Researcher: The surface our binder covers is a patch of helices, loops and a short strand on a haloacid dehalogenase domain protein hydrolase from Desulfovibrionaceae.

The target sequence is MTHSRGNAAPHIDVIFFDFSGVLAEEGFIEGLRAIGRAQGLDPEAAMHTATDLCYSTGYVNGRADEAAWWNAVRAATGMTGTDAALRAEIMNRFTVRPEMLRAADAVRAAGLRTAILSDHTNWLEEIDAAHGVYRHFDRVFNSFREGLNKRDPGFFTHATAIMGVAPARAAFFDDNVGHIGRATALGIQARLFTGHDAFRADLAALAPQVALPAGWPG

The starting design, a 93-residue minibinder, is PPPLTPEQRQILKLIKQLEELKRLLQRRNRRRRRRDHDDDDDDDDALDFFLRAGDWDDDIKDMFRQFAENGDGDFEAVIDDLIDQLKRRLRRQ

Predicted starting complex, target first:
């Protein structure tokens, strides 16, 4: 006797989505590069330094505030300008992808739960207030509020424990190879997000019951 | 054959870096198991060379540090899975 479902997809109960580069365009990196170019700095060096300072000041984990981060950035890179002016160059670049929010809705309609799992700051809450992101998800794990980040495997174990899901029954989409590697090492069904076609194929393999909206890009 | 796109070039670069990361971690683990005393200079030299090698993606450097620091054997399966995912991207073009 054979079971016709022996080749079926893993049983996924929860799908975790990164924010930057998955649910929205990548605003931090591109904004920091743009500031560097506009001010005659090396844009890669300025971006790497500012990003590293987000971690080392503790801003990414809510242990420092935005002003402390900008002060450290200006001191280390030579960037000039007020917090408001610098922030505007970055915030304008977080273009939310409405088709990805509709994909999250489709996941929930199929009976799965959804969550955001993001290394971000208090800015994610501001983006939600402006664009209505959080209402598409059952839970939001923002590093700024959780005190953990995706450079630490503990953020993944924290998130799966809160959602009450075994790692093998959780899927995770992120555009960062290191985050995918850490999640995979913990047994999470992690998939590298590189675009809409790859996402559709990976989602179909993981959760074939999910019907993506008509006119899916790609 | 048609020239590679920028995306395809980046994918191939990442595959090559992941393959080398696997080889480096395998060599490091073999040396650490065979040492008779607390001289770990060879492992530190390999890590230092990898981290200073110019054109590595930052995420790959971070993966090396984490796997090297933890010393766990499952890095091969994790790296192989990532390589497979990247290779599937190339086939979809």
């Amino acid at each position: 006797m054979t079971h016709s479902r022996g080749n079926a997809a893993p049983h996924i109960d929860v799908i975790f989505f990164d924010f930057s580069g998955v649910l929205a365009e990548e605003g931090f990196i591109e904004g920091l590069r743009a500031i560097g170019r506009a001010q005659g700095l090396d844009p890669e060096a300025a971006m790497h330094t500012a990003t590293d300072l987000c971690y080392s000041t503790g801003y990414v984990n809510g242990r420092a505030d935005e002003a402390a981060w900008w002060n450290a950035v200006r001191a280390a890179t030579g960037m000039t300008g007020t917090d408001a002016a610098l922030r505007a160059e970055i915030m304008n670049r977080f273009t939310v992808r409405p088709e990805m929010l509709r994909a999250a809705d489709a996941v929930r309609a199929a009976g799965l739960r959804t969550a955001i799992l993001s290394d971000h700051t208090n800015w994610l809450e501001e983006i939600d207030a402006a664009h209505g992101v959080y209402r598409h998800f059952d839970r939001v794990f923002n590093s700024f509020r959780e005190g953990l980040n995706k450079r630490d495997p503990g953020f993944f174990t924290h998130a799966t424990a809160i959602m009450g899901v075994a790692p093998a029954r959780a899927a995770f989409f992120d555009d960062n190879v290191g985050h995918i590697g850490r999640a995979t090492a913990l047994g999470i069904q992690a998939r590298l997000f590189t675009g809409h076609d790859a996402f559709r194929a990976d989602l179909a393999a993981l959760a074939p019951q999910v019907a993506l909206p008509a006119g899916w890009p790609g | 054959p048609p020239p590679l796109t920028p995306e395809q070039r980046q994918i191939l670069k990442l595959i090559k870096q992941l393959e080398e990361l696997k080889r480096l971690l395998q060599r490091r683990n073999r040396r650490r198991r065979r040492r008779d005393h607390d001289d770990d200079d060879d492992d530190d030299d390999a890590l230092d060379f990898f981290l200073r090698a110019g054109d590595w993606d930052d995420d790959i450097k971070d993966m090396f540090r984490q796997f090297a620091e933890n010393g766990d054997g499952d890095f091969e399966a994790v790296i192989d899975d990532l390589i497979d995912q990247l290779k599937r991207r190339l086939r979809r073009q």

How do they meet?

Modeller: With no lab measurement, every structure and outcome here is a computed prediction. The binder's third helix hydrogen-bonds to the target's His48, Asn176 and Arg182. Its fourth helix lies across the target's helix around Ile180, then follows the strand from Ala190 to Leu192 toward Thr194 and Ala198.

Researcher: Could mutating the binder's Ile60 to Thr and Ala77 to Asn boost binding?

Modeller: No, predicted binding stays about level, so we keep the starting design. Ile60, in the third helix, grazes the target's Val177, whereas threonine hydrogen-bonds to the backbone of Gly178. Position 77 makes no lasting contact either way. Elsewhere the binder's Asp59 gains a salt bridge to the target's Arg151, but Asp58 and Leu86 lose their contacts, so gains and losses may cancel.

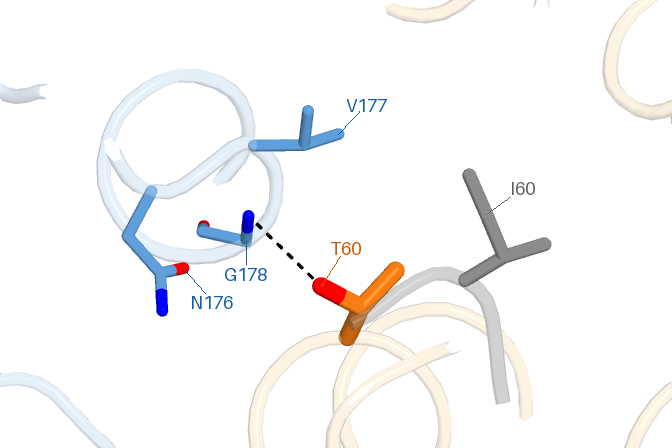
Ile60 to Thr beside the target's Asn176, Val177 and Gly178, with the old side chain gray, the new one orange and target residues blue. Here and below, any dashes link polar atoms that lie close in one sampled model; a bond that most other predictions lack is treated as absent in the text.

Researcher: Is Asp59 to Asn with Leu86 to Ile an improvement on the best design so far?

Modeller: No, it is a large predicted step backward, with no reliable binding arrangement. Originally Asp59 hydrogen-bonds to the target's Asn176, and Leu86, in the fourth helix, rests against Leu192. One mutation removes a charge and the other moves a branch closer to the backbone. Either could be responsible.

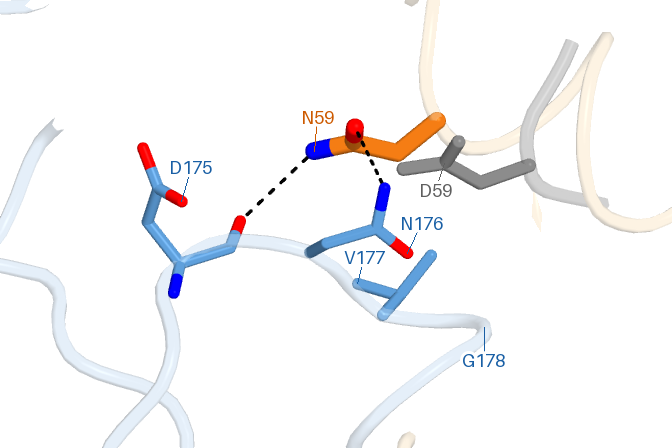
Asp59 to Asn beside the target's Asp175, Asn176, Val177 and Gly178.

Researcher: Do Val78 to Ile and Leu86 to Ile leave the target bound more firmly?

Modeller: No, far less firmly in the prediction, which cannot place the binder with confidence. Val78 fits against the target's Gly181, Thr184 and Ala185, where an extra carbon may not fit. Isoleucine at 86 appears in both of these setbacks, making it suspect too.

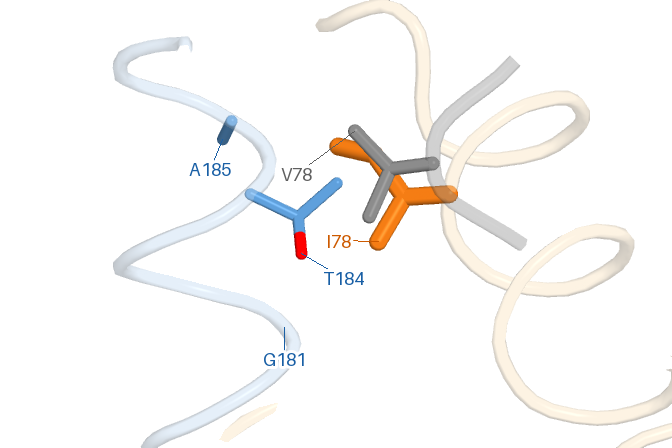
Val78 to Ile beside the target's Gly181, Thr184 and Ala185.

Researcher: What is your verdict on Asp58 to Thr with Leu82 to Thr?

Modeller: A large predicted hindrance, leaving no trustworthy complex. Asp58 normally hydrogen-bonds to the target's His48, while Leu82 covers Ile180. Threonine may be unable to replace the first residue's carboxylate or the second's hydrophobic bulk.

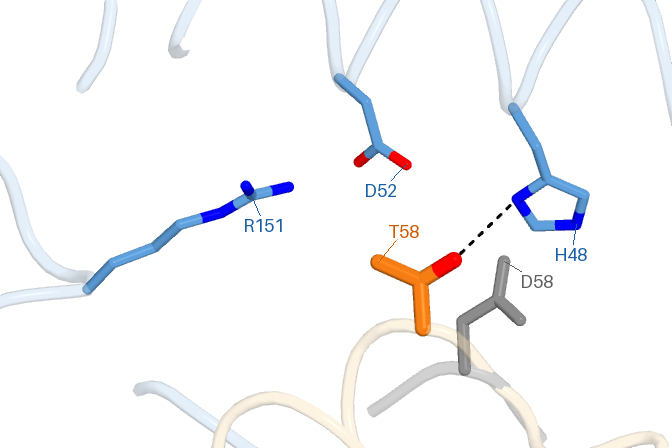
Asp58 to Thr beside the target's His48, Asp52 and Arg151.

Researcher: Would switching to Asp58 to Glu with Met63 to Glu improve our hit?

Modeller: No, the prediction is a large setback, and the docking becomes uncertain. Glutamate lengthens the side chain that meets the target's His48. It also puts a charge where Met63 nestles against Val177 and Gly178, which could be costly to bury.

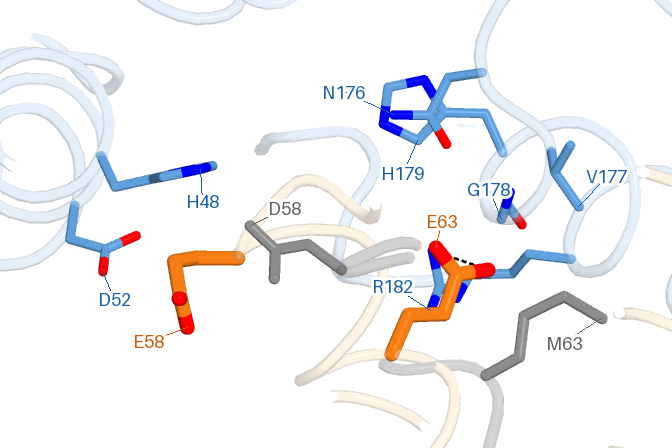
Met63 to Glu and Asp58 to Glu near the target's His48, Val177, Gly178 and Arg182.

Researcher: Could Leu86 to Arg with Arg92 to Tyr strengthen binding?

Modeller: No, they likely reduce it greatly, and no convincing complex emerges. Arg92 only brushes the target's Ala198, Ala201 and Asp202 here. Replacing Leu86's hydrophobic contact with Leu192 by a charged side chain seems the likelier cause, though it isn't isolated.

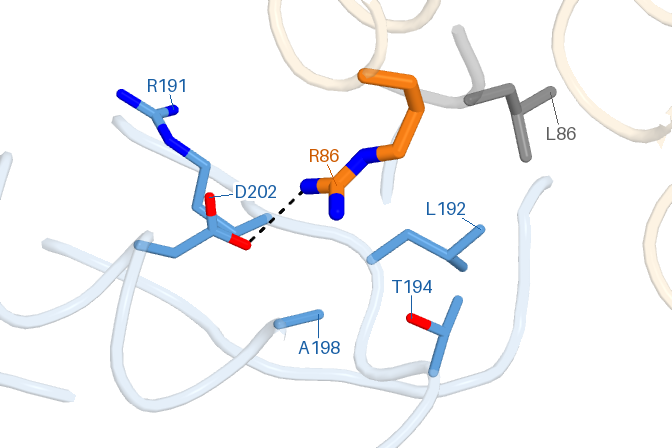
Leu86 to Arg near the target's Arg191, Leu192, Thr194, Ala198 and Asp202.

Researcher: Does Glu7 to Gln with Leu86 to Tyr improve on the best design so far?

Modeller: No, it is predicted to be far worse, with the binder's position unresolved. Glu7, in the first helix, hardly reaches the target's Thr194. Tyrosine's large ring may crowd the place where Leu86 meets Leu192.

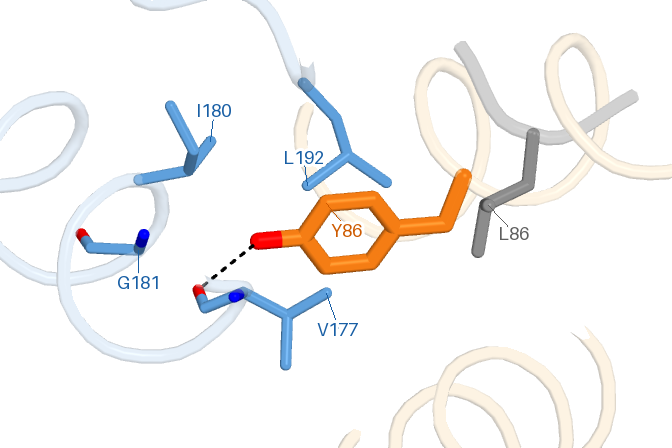
Leu86 to Tyr near the target's Val177, Ile180, Gly181 and Leu192.

Researcher: Is the target held more firmly with Gln66 to Asn and Asp81 to Glu?

Modeller: No, about as firmly in the prediction, so neither is kept. The shorter asparagine loses Gln66's hydrogen bond and packing with the target's Arg182, while position 81 still just skims Thr184. That hydrogen bond may be dispensable.

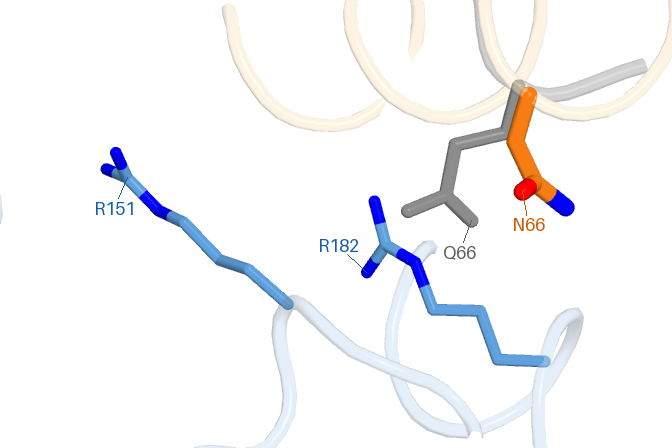
Gln66 to Asn near the target's Arg151 and Arg182.

Researcher: Are Asp62 to Asn and Arg89 to Phe a help, a hindrance or neither?

Modeller: A predicted hindrance. Position 62 stays marginal, near the target's Arg182. Arg89 hydrogen-bonds to Thr194 and lies against both it and Ala198, whereas phenylalanine keeps only the packing with Thr194. Those losses may outweigh a new salt bridge from the binder's Arg88 to the target's Asp202.

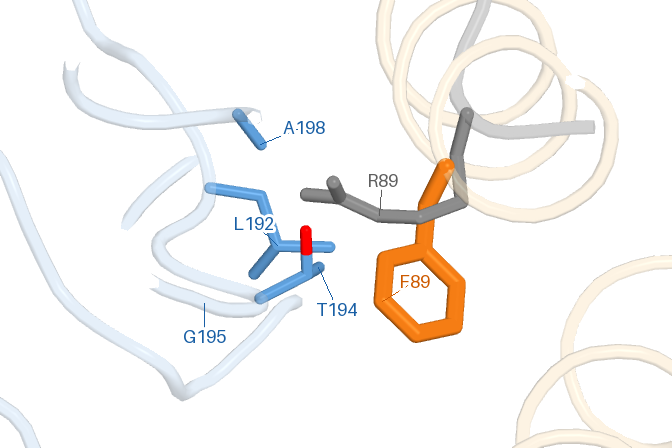
Arg89 to Phe beside the target's Leu192, Thr194, Gly195 and Ala198.

Researcher: Would adopting Arg23 to Lys with Gln85 to Glu give us a better hit?

Modeller: No, a large predicted setback, without a dependable complex. Arg23 has no stable target contact, but Gln85 hydrogen-bonds to the backbone of the target's Ala190 and Leu192 and leans on Arg191. Glutamate has a similar shape but cannot donate a hydrogen bond, which plausibly matters along this strand.

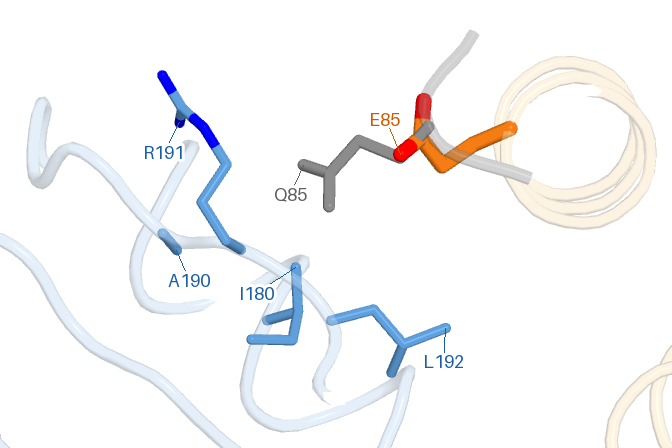
Gln85 to Glu beside the target's Ile180, Ala190, Arg191 and Leu192.

Researcher: Could Val78 to Phe with Arg89 to Gln boost binding?

Modeller: No, predicted binding falls sharply, and the binder finds no convincing position. Glutamine could in principle keep Arg89's hydrogen bond to the target's Thr194. Phenylalanine may be too large for Val78's seat over Gly181, consistent with the isoleucine design.

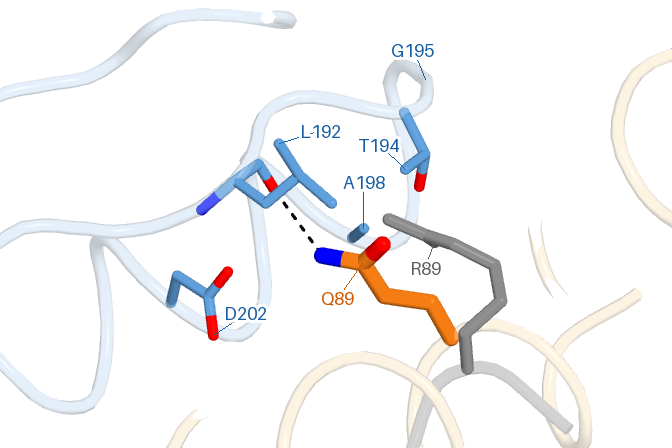
Arg89 to Gln near the target's Leu192, Thr194, Ala198 and Asp202.

Researcher: Is Ala77 to Asn with Arg89 to Asn an improvement?

Modeller: Yes, a predicted improvement, and both carry forward. Asn89 retains the hydrogen bond to the target's Thr194 and the contact with Ala198, and the binder's Asp59 now touches Val177. A compact polar side chain may suit this spot. Position 77 still makes no lasting contact, though its contribution can't be excluded.

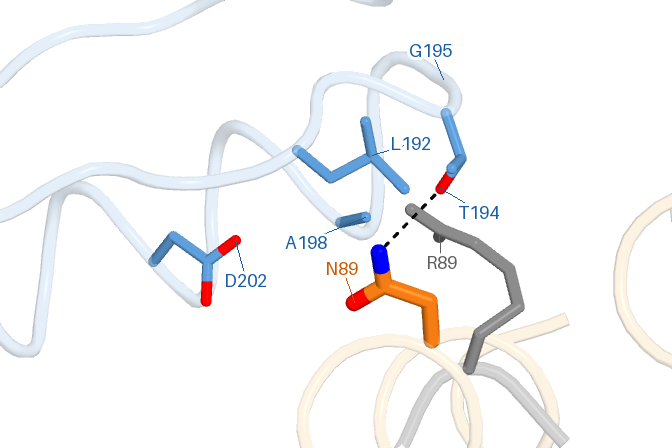
Arg89 to Asn near the target's Leu192, Thr194, Ala198 and Asp202.

Researcher: Do Glu7 to Met and Asp81 to Thr hold the target more firmly than that design does?

Modeller: Yes, more firmly in the prediction, making this the best design so far. Met7 settles against the target's Thr194, which glutamate only grazed. Thr81 still skims Thr184, while the binder's Leu82 adds contacts with Val177 and Gly181. Shedding two charges at the rim may allow closer packing, but the credit can't be divided.

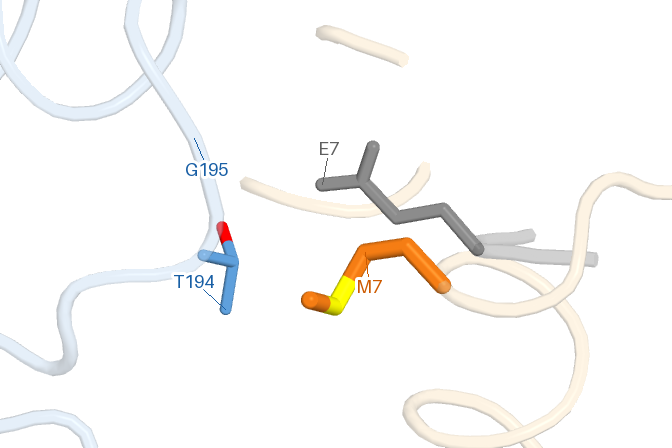
Glu7 to Met beside the target's Thr194 and Gly195.

Researcher: What is your verdict on Gln66 to Trp with Arg92 to Met?

Modeller: Neither help nor hindrance is predicted, so neither stays. Tryptophan trades a hydrogen bond to the target's Arg182 for packing against Pro153, Arg182 and Ala185. Arg92 by now lies on Ala198 and Ala201 and forms a salt bridge with Asp202. Methionine keeps that packing and adds Asp197, but loses the bridge. Nonpolar gains may offset polar losses.

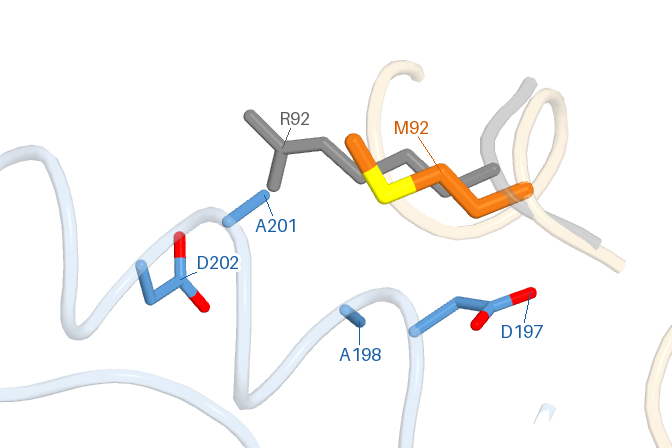
Arg92 to Met beside the target's Asp197, Ala198, Ala201 and Asp202.

Researcher: Would taking Asp58 to Trp with Leu86 to Phe improve our hit?

Modeller: No, a predicted setback. Tryptophan loses the hydrogen bond to the target's His48 and scarcely reaches Arg151. Phe86 keeps Leu192 and adds Val177, but the binder's Met63, Val78 and Leu82 each lose a contact. The added bulk may disturb how the helices sit.

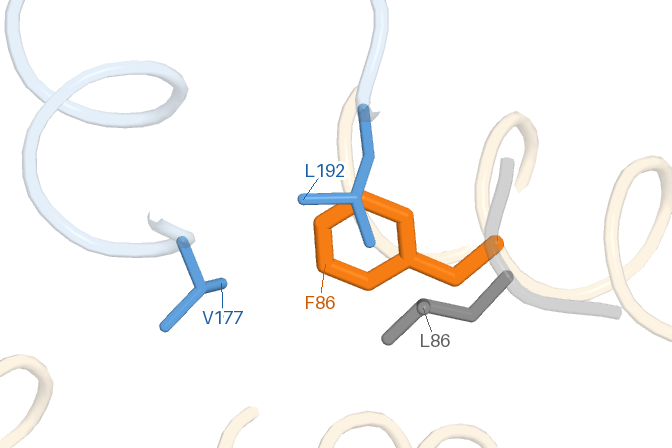
Leu86 to Phe beside the target's Val177 and Leu192.

Researcher: Could Gln10 to Lys with Ile60 to Leu boost binding?

Modeller: Yes, they likely boost it, and both join the best design so far. Leu60 rests against the target's Val177, which isoleucine only brushed, perhaps because leucine branches farther out. Lys10 just reaches the target's Asp175, where glutamine had no lasting contact, so charge attraction may contribute.

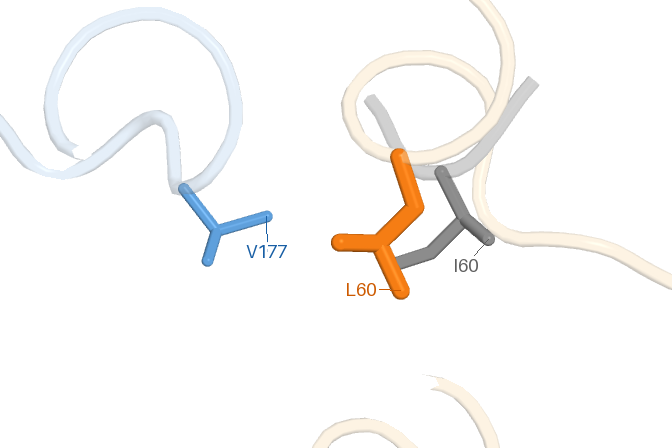
Ile60 to Leu beside the target's Val177.

Researcher: Is Asp43 to Ala with Phe75 to Leu an improvement?

Modeller: No, it is predicted to be roughly equal, and we keep neither. These positions, in the second and fourth helices, have no lasting target contact before or after. The binder's Val78 loses its contact with the target's Thr184, apparently at little cost.

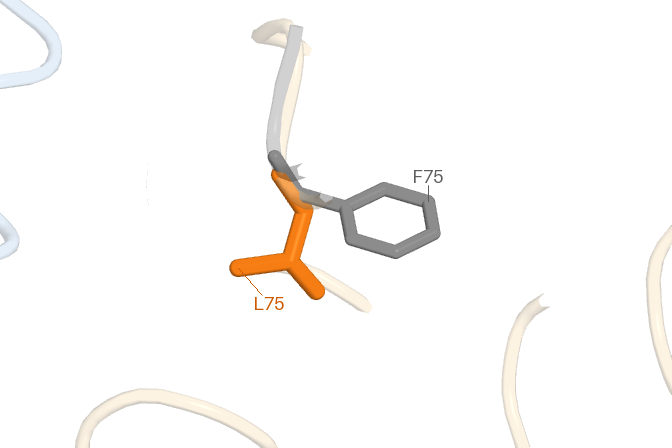
Phe75 to Leu, with no target residue close enough to draw.

Researcher: Do Lys16 to Arg and Gln66 to Glu leave the target bound more firmly?

Modeller: No, about as firmly in the prediction, so neither is kept. Position 16 stays off the interface. Glu66 replaces glutamine's hydrogen bond to the target's Arg182 with a salt bridge and touches Pro153. As with asparagine and tryptophan, the contacts change without an evident benefit.

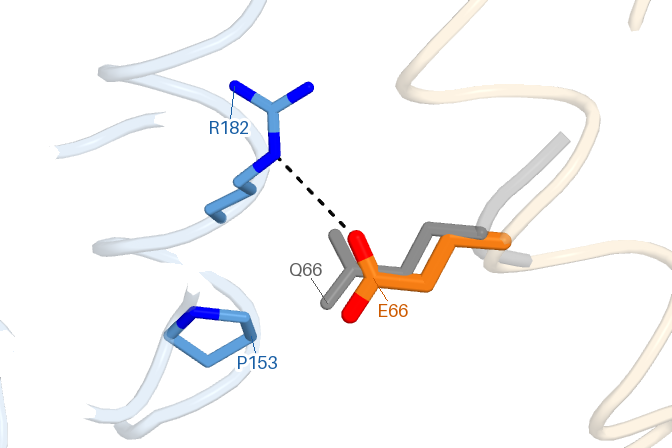
Gln66 to Glu beside the target's Pro153 and Arg182.

Researcher: Which design is best overall?

Modeller: The one combining Glu7 to Met, Gln10 to Lys, Ile60 to Leu, Ala77 to Asn, Asp81 to Thr and Arg89 to Asn. It is predicted to bind far better than the starting design, with a confidently modelled interface.

Its sequence is PPPLTPMQRKILKLIKQLEELKRLLQRRNRRRRRRDHDDDDDDDDALDFFLRAGDWDDDLKDMFRQFAENGDGDFENVIDTLIDQLKRNLRRQ

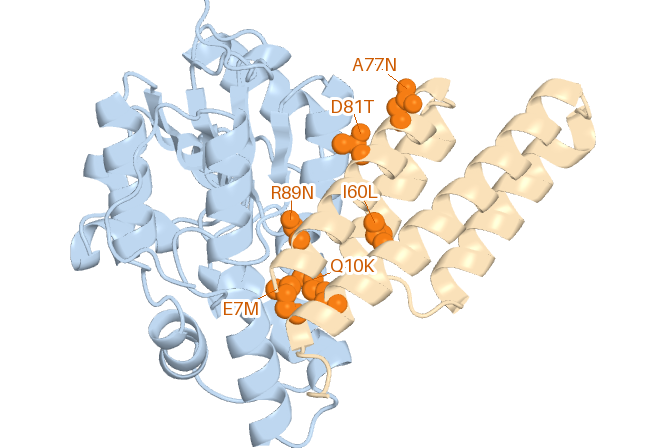
The final complex, with the target pale blue, the binder pale orange and side chains that differ from the start as orange spheres.

Researcher: What does this target want from a binder?

Modeller: The predictions favor a close hydrophobic fit: the binder's Val78 over the target's Gly181, Leu82 on Ile180, Leu86 on Leu192, Met63 on Gly178 and Leu60 on Val177. From the first helix, Met7 and Ile11 cover Thr194, and Leu14 meets Val177.

Around these they favor well-placed polar side chains: the binder's Asp58 for the target's His48, Asp59 for Asn176, Gln85 for the strand backbone, and Asn89, which in the final model hydrogen-bonds to both Thr194 and the Leu192 backbone. The binder's positions 66 and 92 appear more forgiving.

Since the mutations come in pairs, individual effects remain inferences. Still, the predictions argue against enlarging Val78, replacing Asp58 or Leu86, putting a charge at 63 or a small polar residue at 82, and removing the hydrogen-bond donor at 85 or 89.